# Fitting a nanobody to a Chloroflexota protein

The surface this nanobody covers is mostly loops, with short stretches of helix and strand, and it mixes acidic, basic and hydrophobic side chains. It belongs to the pyridoxamine 5'-phosphate oxidase N-terminal domain-containing protein of a Chloroflexota bacterium.

Target: MGEGRGLVHARLSPKEKRYLDRVRVCRIGTADRRGRPHVAPLCHAFDARSRTAYVATDGRTARNLRRRRTATLECDDYFEDWGRLRGIVAEVRARIVRRGPELDRAVQLLKKKFKQYRDYEFDDAIALRIKRVTSWGL

Starting nanobody: EVQLVESGGGVVQPGGSLRLSCAASGFEFNDYGLAWYRQAAGIERELIASISSRGKNAYVDSVKGRFTISRDNSENTMYLQMNSLRAEDTGLYYCARPVLALPPYAYWGQGTLVTVSS

Predicted starting complex, target first:
């Protein structure tokens, strides 16, 4: 477990919020209806006010999240000096965002963080509301 | 392995029509969005049309009303119907499965050449 963060907790510390905002690539663990696991990388944009990570994804990850909304988000940085290792694991609840001000905000956040999304037309996004976290080395 | 194979390119006169196909294999086609890009000589590839896994279409302004993207999930194939073709539509047309999470890993076909000349 990380510095002073041995317990699973629902509130995000300022360090956890900054890390979620800055980290570029995380992994998401999902499961199908039979519980078969799937892990994939994803790019998220974090909205600290709502404690929500917005993602645009498709494929098996999106299919799983439409059917089973509980998932785990893991973000970390690797260094050869293991005393510098840092990361966060978050239990999340998925929700599909299809239109309206929330979709507009999600798209704005994603395009601001990743220039690669500049010309992409989003028909939806997935909101990952952060429920519980454990972090280390932040 | 993911494969995308374009076909249907050729030479047409201005005002003519072509239908491009993109045959896909190696992944669960129904779960992914797909796109058409084009590349004119000396220019970077540009997105021209996209279709989400749920069938929602989008187009750049230069092709709106002239091009129609569609997909047939039973045939694992995406299409681009191009009508009212213009000389500036000349180029290599690529189908792609964009990688939303890790962009350098986008999957591309080999391209099919469209030439619009009188």
């Amino acid at each position: 477990m990380g510095e002073g963060r041995g317990l699973v907790h629902a509130r995000l510390s300022p360090k956890e919020k900054r890390y979620l905002d800055r980290v570029r690539v995380c992994r998401i663990g999902t499961a199908d209806r039979r519980g078969r696991p799937h892990v994939a990388p994803l790019c998220h944009a974090f909205d600290a006010r709502s404690r929500t990570a917005y993602v645009a994804t498709d494929g098996r990850t999106a299919r799983n999240l439409r059917r089973r909304r509980t998932a785990t988000l893991e973000c970390d940085d690797y260094f050869e000096d293991w005393g510098r290792l840092r990361g966060i694991v978050a239990e999340v609840r998925a929700r599909i965002v299809r239109r309206g001000p929330e979709l507009d905000r999600a798209v704005q956040l994603l395009k601001k963080k990743f220039k690669q999304y500049r010309d992409y037309e989003f028909d939806d996004a997935i909101a990952l509301r952060i429920k519980r976290v454990t972090s280390w080395g932040l | 392995e993911v494969q995308l194979v374009e076909s249907g390119g050729g030479v047409v006169q201005p005002g003519g029509s072509l239908r491009l196909s993109c045959a896909a294999s190696g992944f669960e086609f129904n779960d992914y969005g797909l796109a058409w890009y084009r590349q004119a000589a000396g220019i970077e590839r540009e997105l021209i049309a996209s279709i989400s896994s749920r069938g929602k279409n989008a187009y750049v302004d230069s092709v709106k009303g002239r091009f129609t993207i569609s997909r047939d999930n039973s045939e694992n194939t995406m299409y681009l119907q191009m009508n009212s073709l213009r000389a500036e539509d000349t180029g290599l047309y690529y189908c792609a499965r964009p990688v939303l999470a890790l962009p350098p890993y986008a999957y591309w076909g080999q391209g099919t050449l469209v030439t619009v000349s009188s």

Every structure and outcome here is computed rather than measured. Each trial is compared with the baseline, the best design so far. Numbering is sequential along each chain, and residues are the binder's unless marked as the target's.

## Trial 1

Q: Leu100 in CDR3 rests against target Thr57, Asp58 and Tyr120, and its backbone hydrogen-bonds to target Tyr117. How would you characterise binding after Leu100Phe?

A: Predicted binding is unchanged, and the baseline stays. The ring keeps the hydrogen bond and trades packing on target Thr57 for target Ala56 and Tyr117, apparently an even exchange.

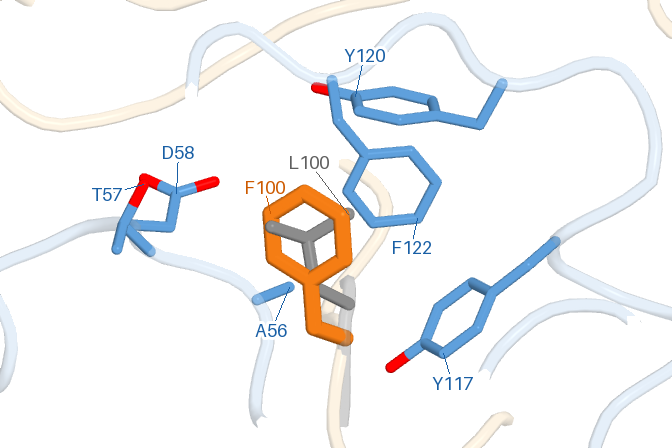
Leu100Phe, with the old side chain gray, the new one orange, and target residues including Tyr117 and Tyr120 blue. In every panel, a dashed line is a polar contact in that particular model; the discussion ignores those that don't recur across predictions.

## Trial 2

Q: In CDR1, Asp31 salt-bridges target Arg63 and contacts target Gly59, while Gly33's backbone bonds to target Asp58. Ser53 in CDR2 has no steady partner. Would Asp31Tyr, Gly33Glu and Ser53Leu together leave binding unaffected?

A: No, predicted binding drops. No reliable pose emerges. Losing the salt bridge or placing glutamate near target Asp58 could hurt, but neither is isolated.

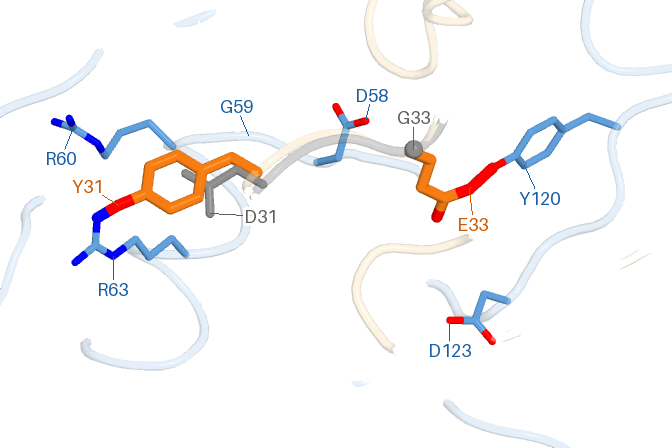
Asp31Tyr and Gly33Glu near target Asp58, Gly59 and Arg63.

## Trial 3

Q: Ser52 in CDR2 hydrogen-bonds to target Asp123, and Asp31 and Leu100 sit as before. Is combining Asp31Asn, Ser52Gly and Leu100Phe a gain, a loss or neutral?

A: A predicted loss, with an uncertain pose. Since Leu100Phe alone is neutral, removing Asp31's charge or Ser52's hydroxyl is the likelier cause.

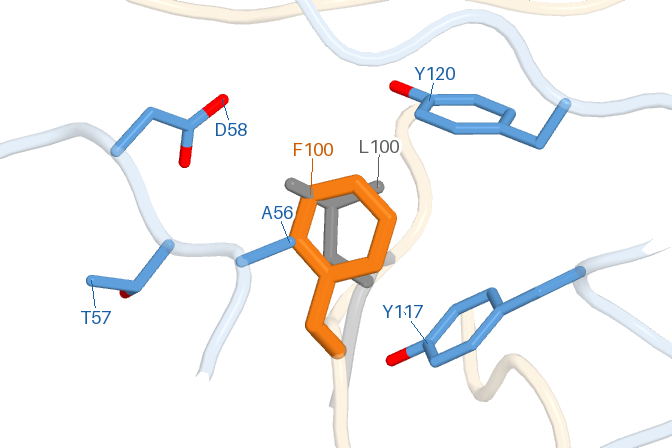
Leu100Phe beside target Asp58, Tyr117 and Tyr120.

## Trial 4

Q: Lys56 in CDR2 leans on target Asp123 and Leu100 on target Tyr120, while Pro103 in CDR3 lacks a steady contact. What do Lys56Arg, Leu100Phe and Pro103Leu do to the interaction?

A: Nothing notable; the modelled interaction holds, as does the baseline. Arg56 adds contacts with target Glu121 and Phe122, but position 100 loses its packing, so the effects may cancel.

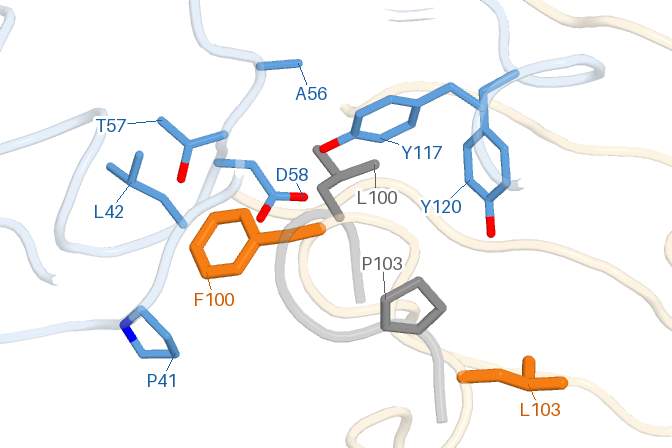
Leu100Phe and Pro103Leu with target Pro41, Leu42, Tyr117 and Tyr120.

## Trial 5

Q: Ser53 makes no lasting contact with the target. What is the binding outcome of Ser53Ala?

A: Predicted binding improves, and this becomes the baseline. Ala53 only grazes target Asp123, but Arg54 gains packing and a backbone hydrogen bond there, and Lys56 bonds to target Phe122's backbone. Alanine may help by settling its neighbours into place.

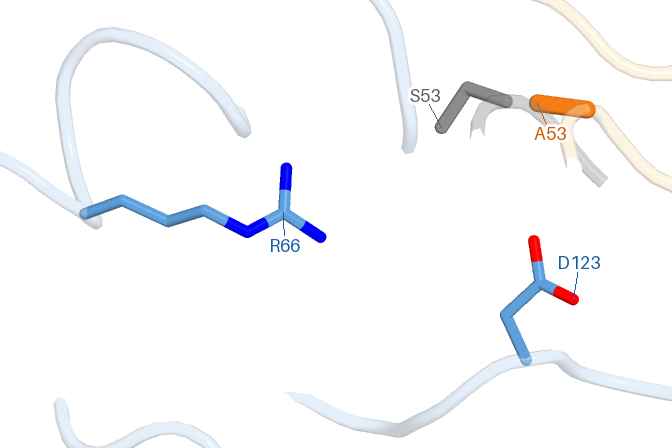
Ser53Ala near target Arg66 and Asp123.

## Trial 6

Q: Tyr59 in CDR2 has no consistent target partner. Is it true that Tyr59Ser would leave binding unaffected?

A: Yes, predicted binding is essentially unaffected, and Tyr59 stays. Serine finds no partner either, suggesting that this position contributes little.

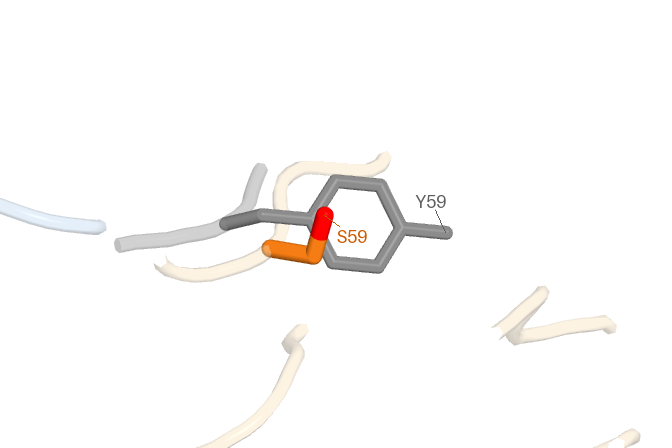
Tyr59Ser, with no target residue close enough to draw.

## Trial 7

Q: Pro104 in CDR3 has no steady hold on the target. Would you label Pro104Ser gain, loss or neutral?

A: A predicted gain, carried forward. Ser104 brushes target Gln116. Hydrogen bonds form from Ser50 to target Asp119 and Ala53 to target Asp123, while Asp31 and Gly33 lose their backbone bonds. Removing proline's constraint may let the binder reseat.

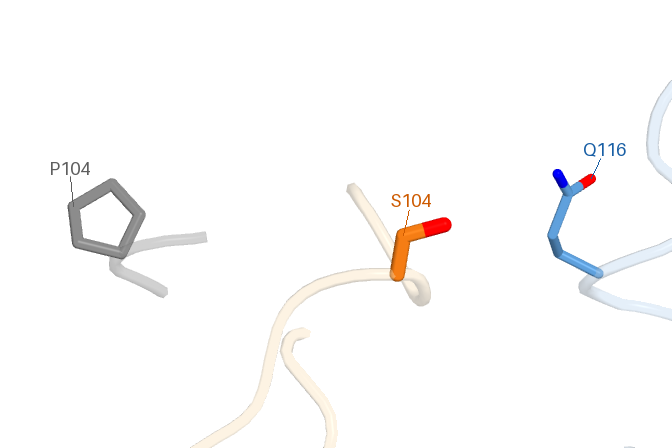
Pro104Ser near target Gln116, with the old binder laid onto the new pose.

## Trial 8

Q: Tyr32 in CDR1 lies against target Asp58 and Gly59. What does Tyr32Asn do to the interaction?

A: It loosens the modelled interaction. Asparagine scarcely reaches either residue, and Ser50 loses its bond to target Asp119. The broad ring probably covers this loop as a short amide cannot.

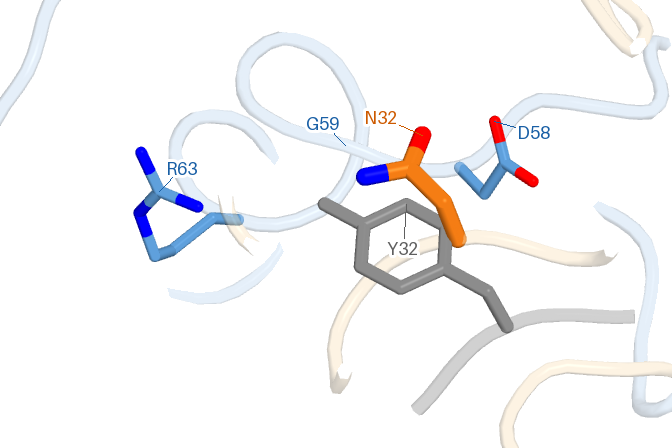
Tyr32Asn beside target Asp58, Gly59 and Arg63.

## Trial 9

Q: Asn57 in CDR2 only skims target Glu121. How would you characterise binding after Asn57Asp?

A: Computed binding is unchanged, and the baseline stands. Aspartate touches just as lightly, perhaps too lightly for the like charges to matter.

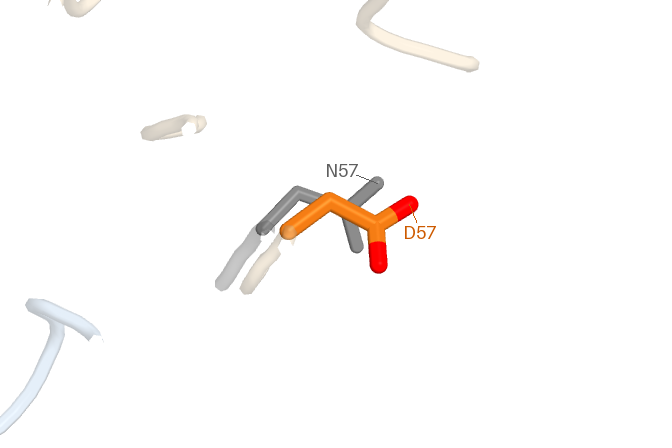
Asn57Asp, with no target residue near enough to show.

## Trial 10

Q: Arg54 in CDR2 salt-bridges target Asp123, and Lys56 contacts target Glu121 and Phe122. Ala101 in CDR3 nestles against target Leu42 and Thr57. Would Arg54His, Lys56His and Ala101Met leave binding unaffected?

A: No, predicted binding falls sharply, leaving no dependable pose. Largely uncharged histidines replace two positive residues beside an acidic loop, and methionine may crowd its site. Their separate effects are unknown.

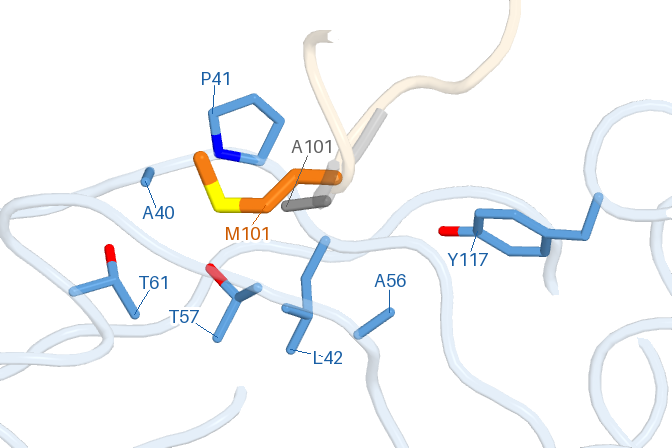
Ala101Met among target Pro41, Leu42 and Thr57.

## Trial 11

Q: Leu100 now fits against target Ala56, Thr57 and Phe122. Is Leu100Phe a gain, a loss or neutral on this baseline?

A: A predicted loss. The ring packs against target Tyr117 and Tyr120 instead, and Arg54 loses its salt bridge to target Asp123. A once-neutral swap can become costly, here probably because the binder sits differently.

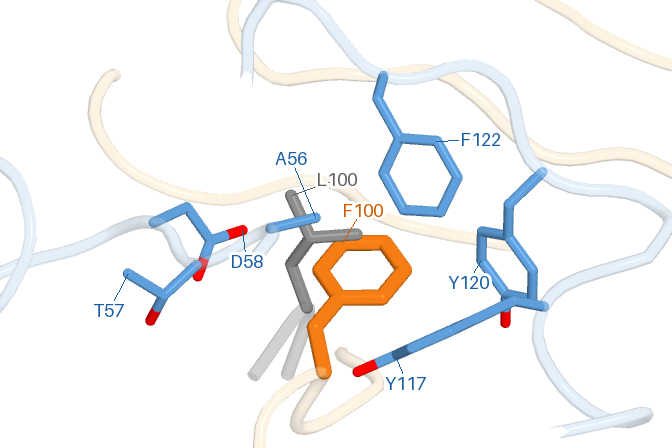
Leu100Phe among target Ala56, Tyr117, Tyr120 and Phe122.

## Trial 12

Q: Ala101 touches target Leu42 and Thr57 and pairs backbones with target Cys43. What does Ala101Leu do to the interaction?

A: It is expected to loosen it. Those contacts survive, but neighbouring Leu100 leaves target Ala56. Extra bulk may displace the loop, which also fits the result with methionine.

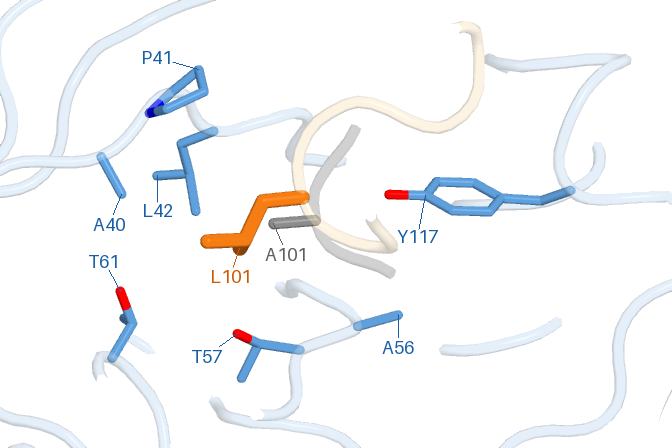
Ala101Leu near target Leu42, Ala56 and Thr57.

## Trial 13

Q: Arg54 holds target Asp123 through a salt bridge and hydrogen bonds, but lies near the like charge of target Arg98. What is the binding outcome of Arg54Phe?

A: Predicted binding is impaired. Phenylalanine leaves target Asp123 for target Arg66. CDR1 regains backbone bonds, but Tyr37, Ser50 and Ala53 lose hydrogen bonds. Arginine's grip seems to outweigh any repulsion.

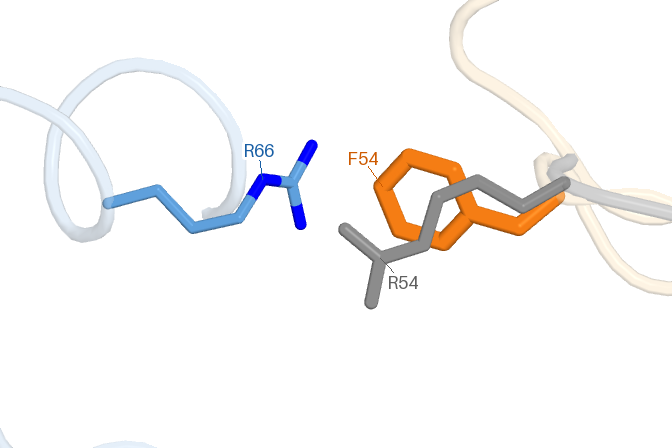
Arg54Phe beside target Arg66, with the old binder laid onto the new pose.

## Trial 14

Q: Gly33 has no steady target contact on this baseline. Is it true that Gly33Ile would leave binding unaffected?

A: No, predicted binding rises, and the swap joins the baseline. Isoleucine reaches target Tyr120, probably filling space beside the ring that glycine leaves empty.

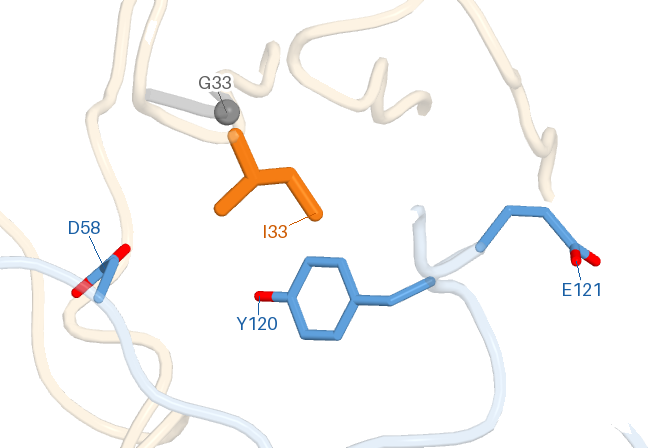
Gly33Ile near target Asp58, Tyr120 and Glu121.

## Trial 15

Q: Ser50 in CDR2 bonds to target Asp119's backbone and touches target Tyr120. Would you label Ser50Arg gain, loss or neutral?

A: A large predicted loss. Arginine still touches target Tyr120, but framework residues Tyr37 and Leu47 lose their hold on it, despite new contacts elsewhere. The long side chain probably pries this region apart, even with acidic residues nearby.

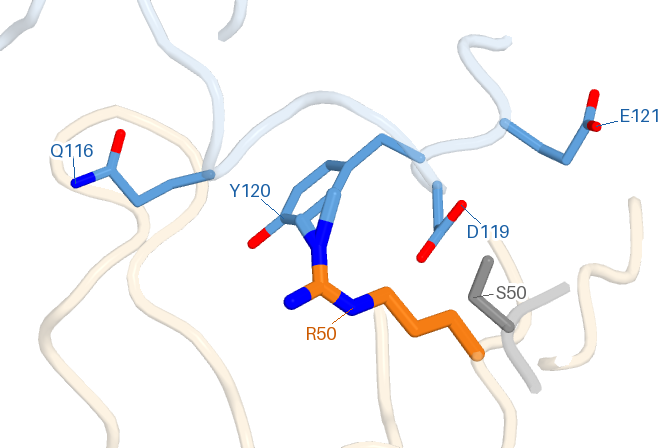
Ser50Arg beside target Asp119, Tyr120 and Glu121.

## Trial 16

Q: Asn57 still just grazes target Glu121. What does Asn57Asp do with Ile33 in place?

A: Nothing notable; the predicted interaction holds, and Asn57 stays. The contact remains marginal, again suggesting a peripheral position.

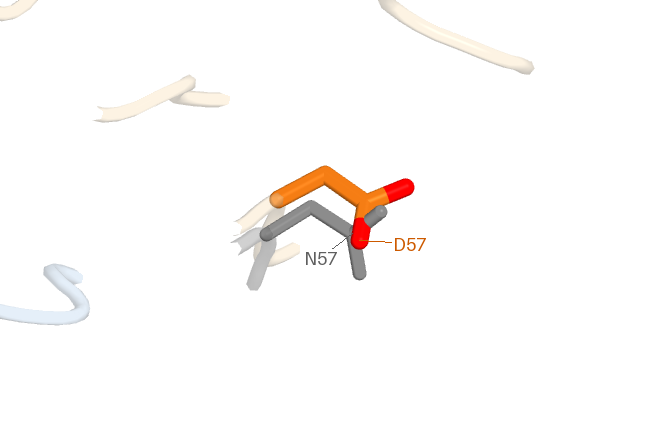
Asn57Asp, with no target residue within drawing range.

## Trial 17

Q: Lys56 contacts target Glu121 and Phe122, Tyr59 brushes target Asp119, and Leu100 meets target Ala56, Thr57, Asp58 and Phe122. How would you characterise binding after Lys56Tyr, Tyr59His and Leu100Trp?

A: Predicted binding improves, and all three are kept. Trp100 retains leucine's partners and adds packing against target Tyr117 and Tyr120. Tyr56 hydrogen-bonds to target Arg99 and Glu121, while His59 has no steady contact. CDR1 gains polar contacts as Ser50, Ala53 and Arg54 give up hydrogen bonds. Tryptophan may span a site that phenylalanine covers only partly, but no swap can be credited alone.

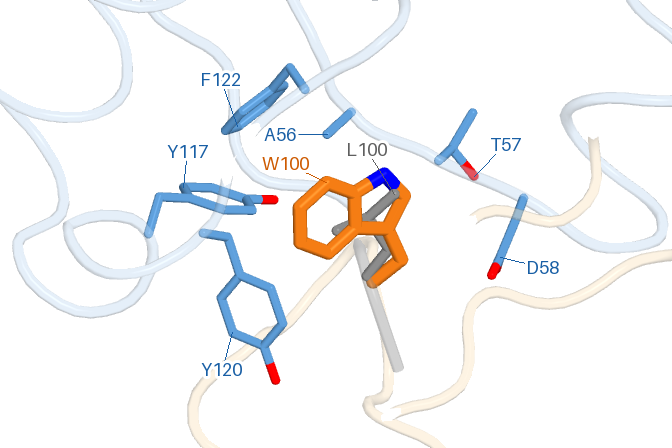
Leu100Trp among target Ala56, Tyr117, Tyr120 and Phe122.

## What the target wants

The best design carries Gly33Ile, Ser53Ala, Lys56Tyr, Tyr59His, Leu100Trp and Pro104Ser, and its predicted binding is far better than the start's.

Final nanobody: EVQLVESGGGVVQPGGSLRLSCAASGFEFNDYILAWYRQAAGIERELIASISARGYNAHVDSVKGRFTISRDNSENTMYLQMNSLRAEDTGLYYCARPVWALPSYAYWGQGTLVTVSS

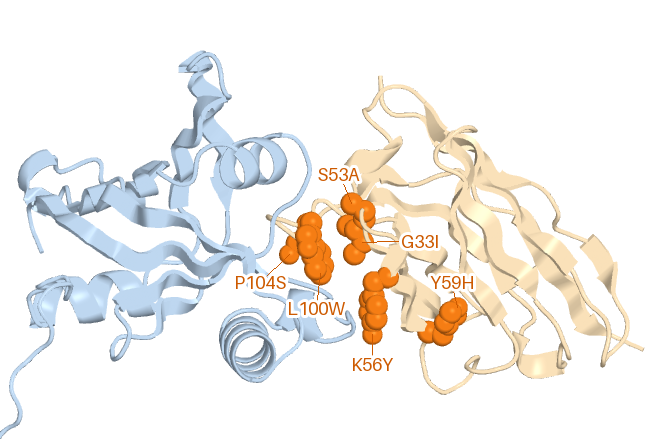
The final complex, with the target pale blue, the binder pale orange and changed side chains as orange spheres.

The predictions favor hydrophobic packing around target Tyr120, supplied by Ile33, Leu47, Pro98 and Trp100, with a hydrogen bond from Tyr37. They also favor keeping Tyr32's ring over target Asp58 and Gly59, and serine rather than proline at 104, beside target Gln116.

Along the target's acidic loop, they favor hydrogen-bond donors and well-placed positive charge: Ser52 and Arg54 hold target Asp123, and Tyr56 holds target Glu121. Support for Tyr56 and Trp100 comes only from a combined trial.

Positions 57 and 59 appear tolerant, whereas small residues suit 50, 53 and 101. The predictions argue against adding bulk at 50 or 101, shrinking Tyr32, removing Arg54's charge, or assuming that any aromatic ring will serve at 100.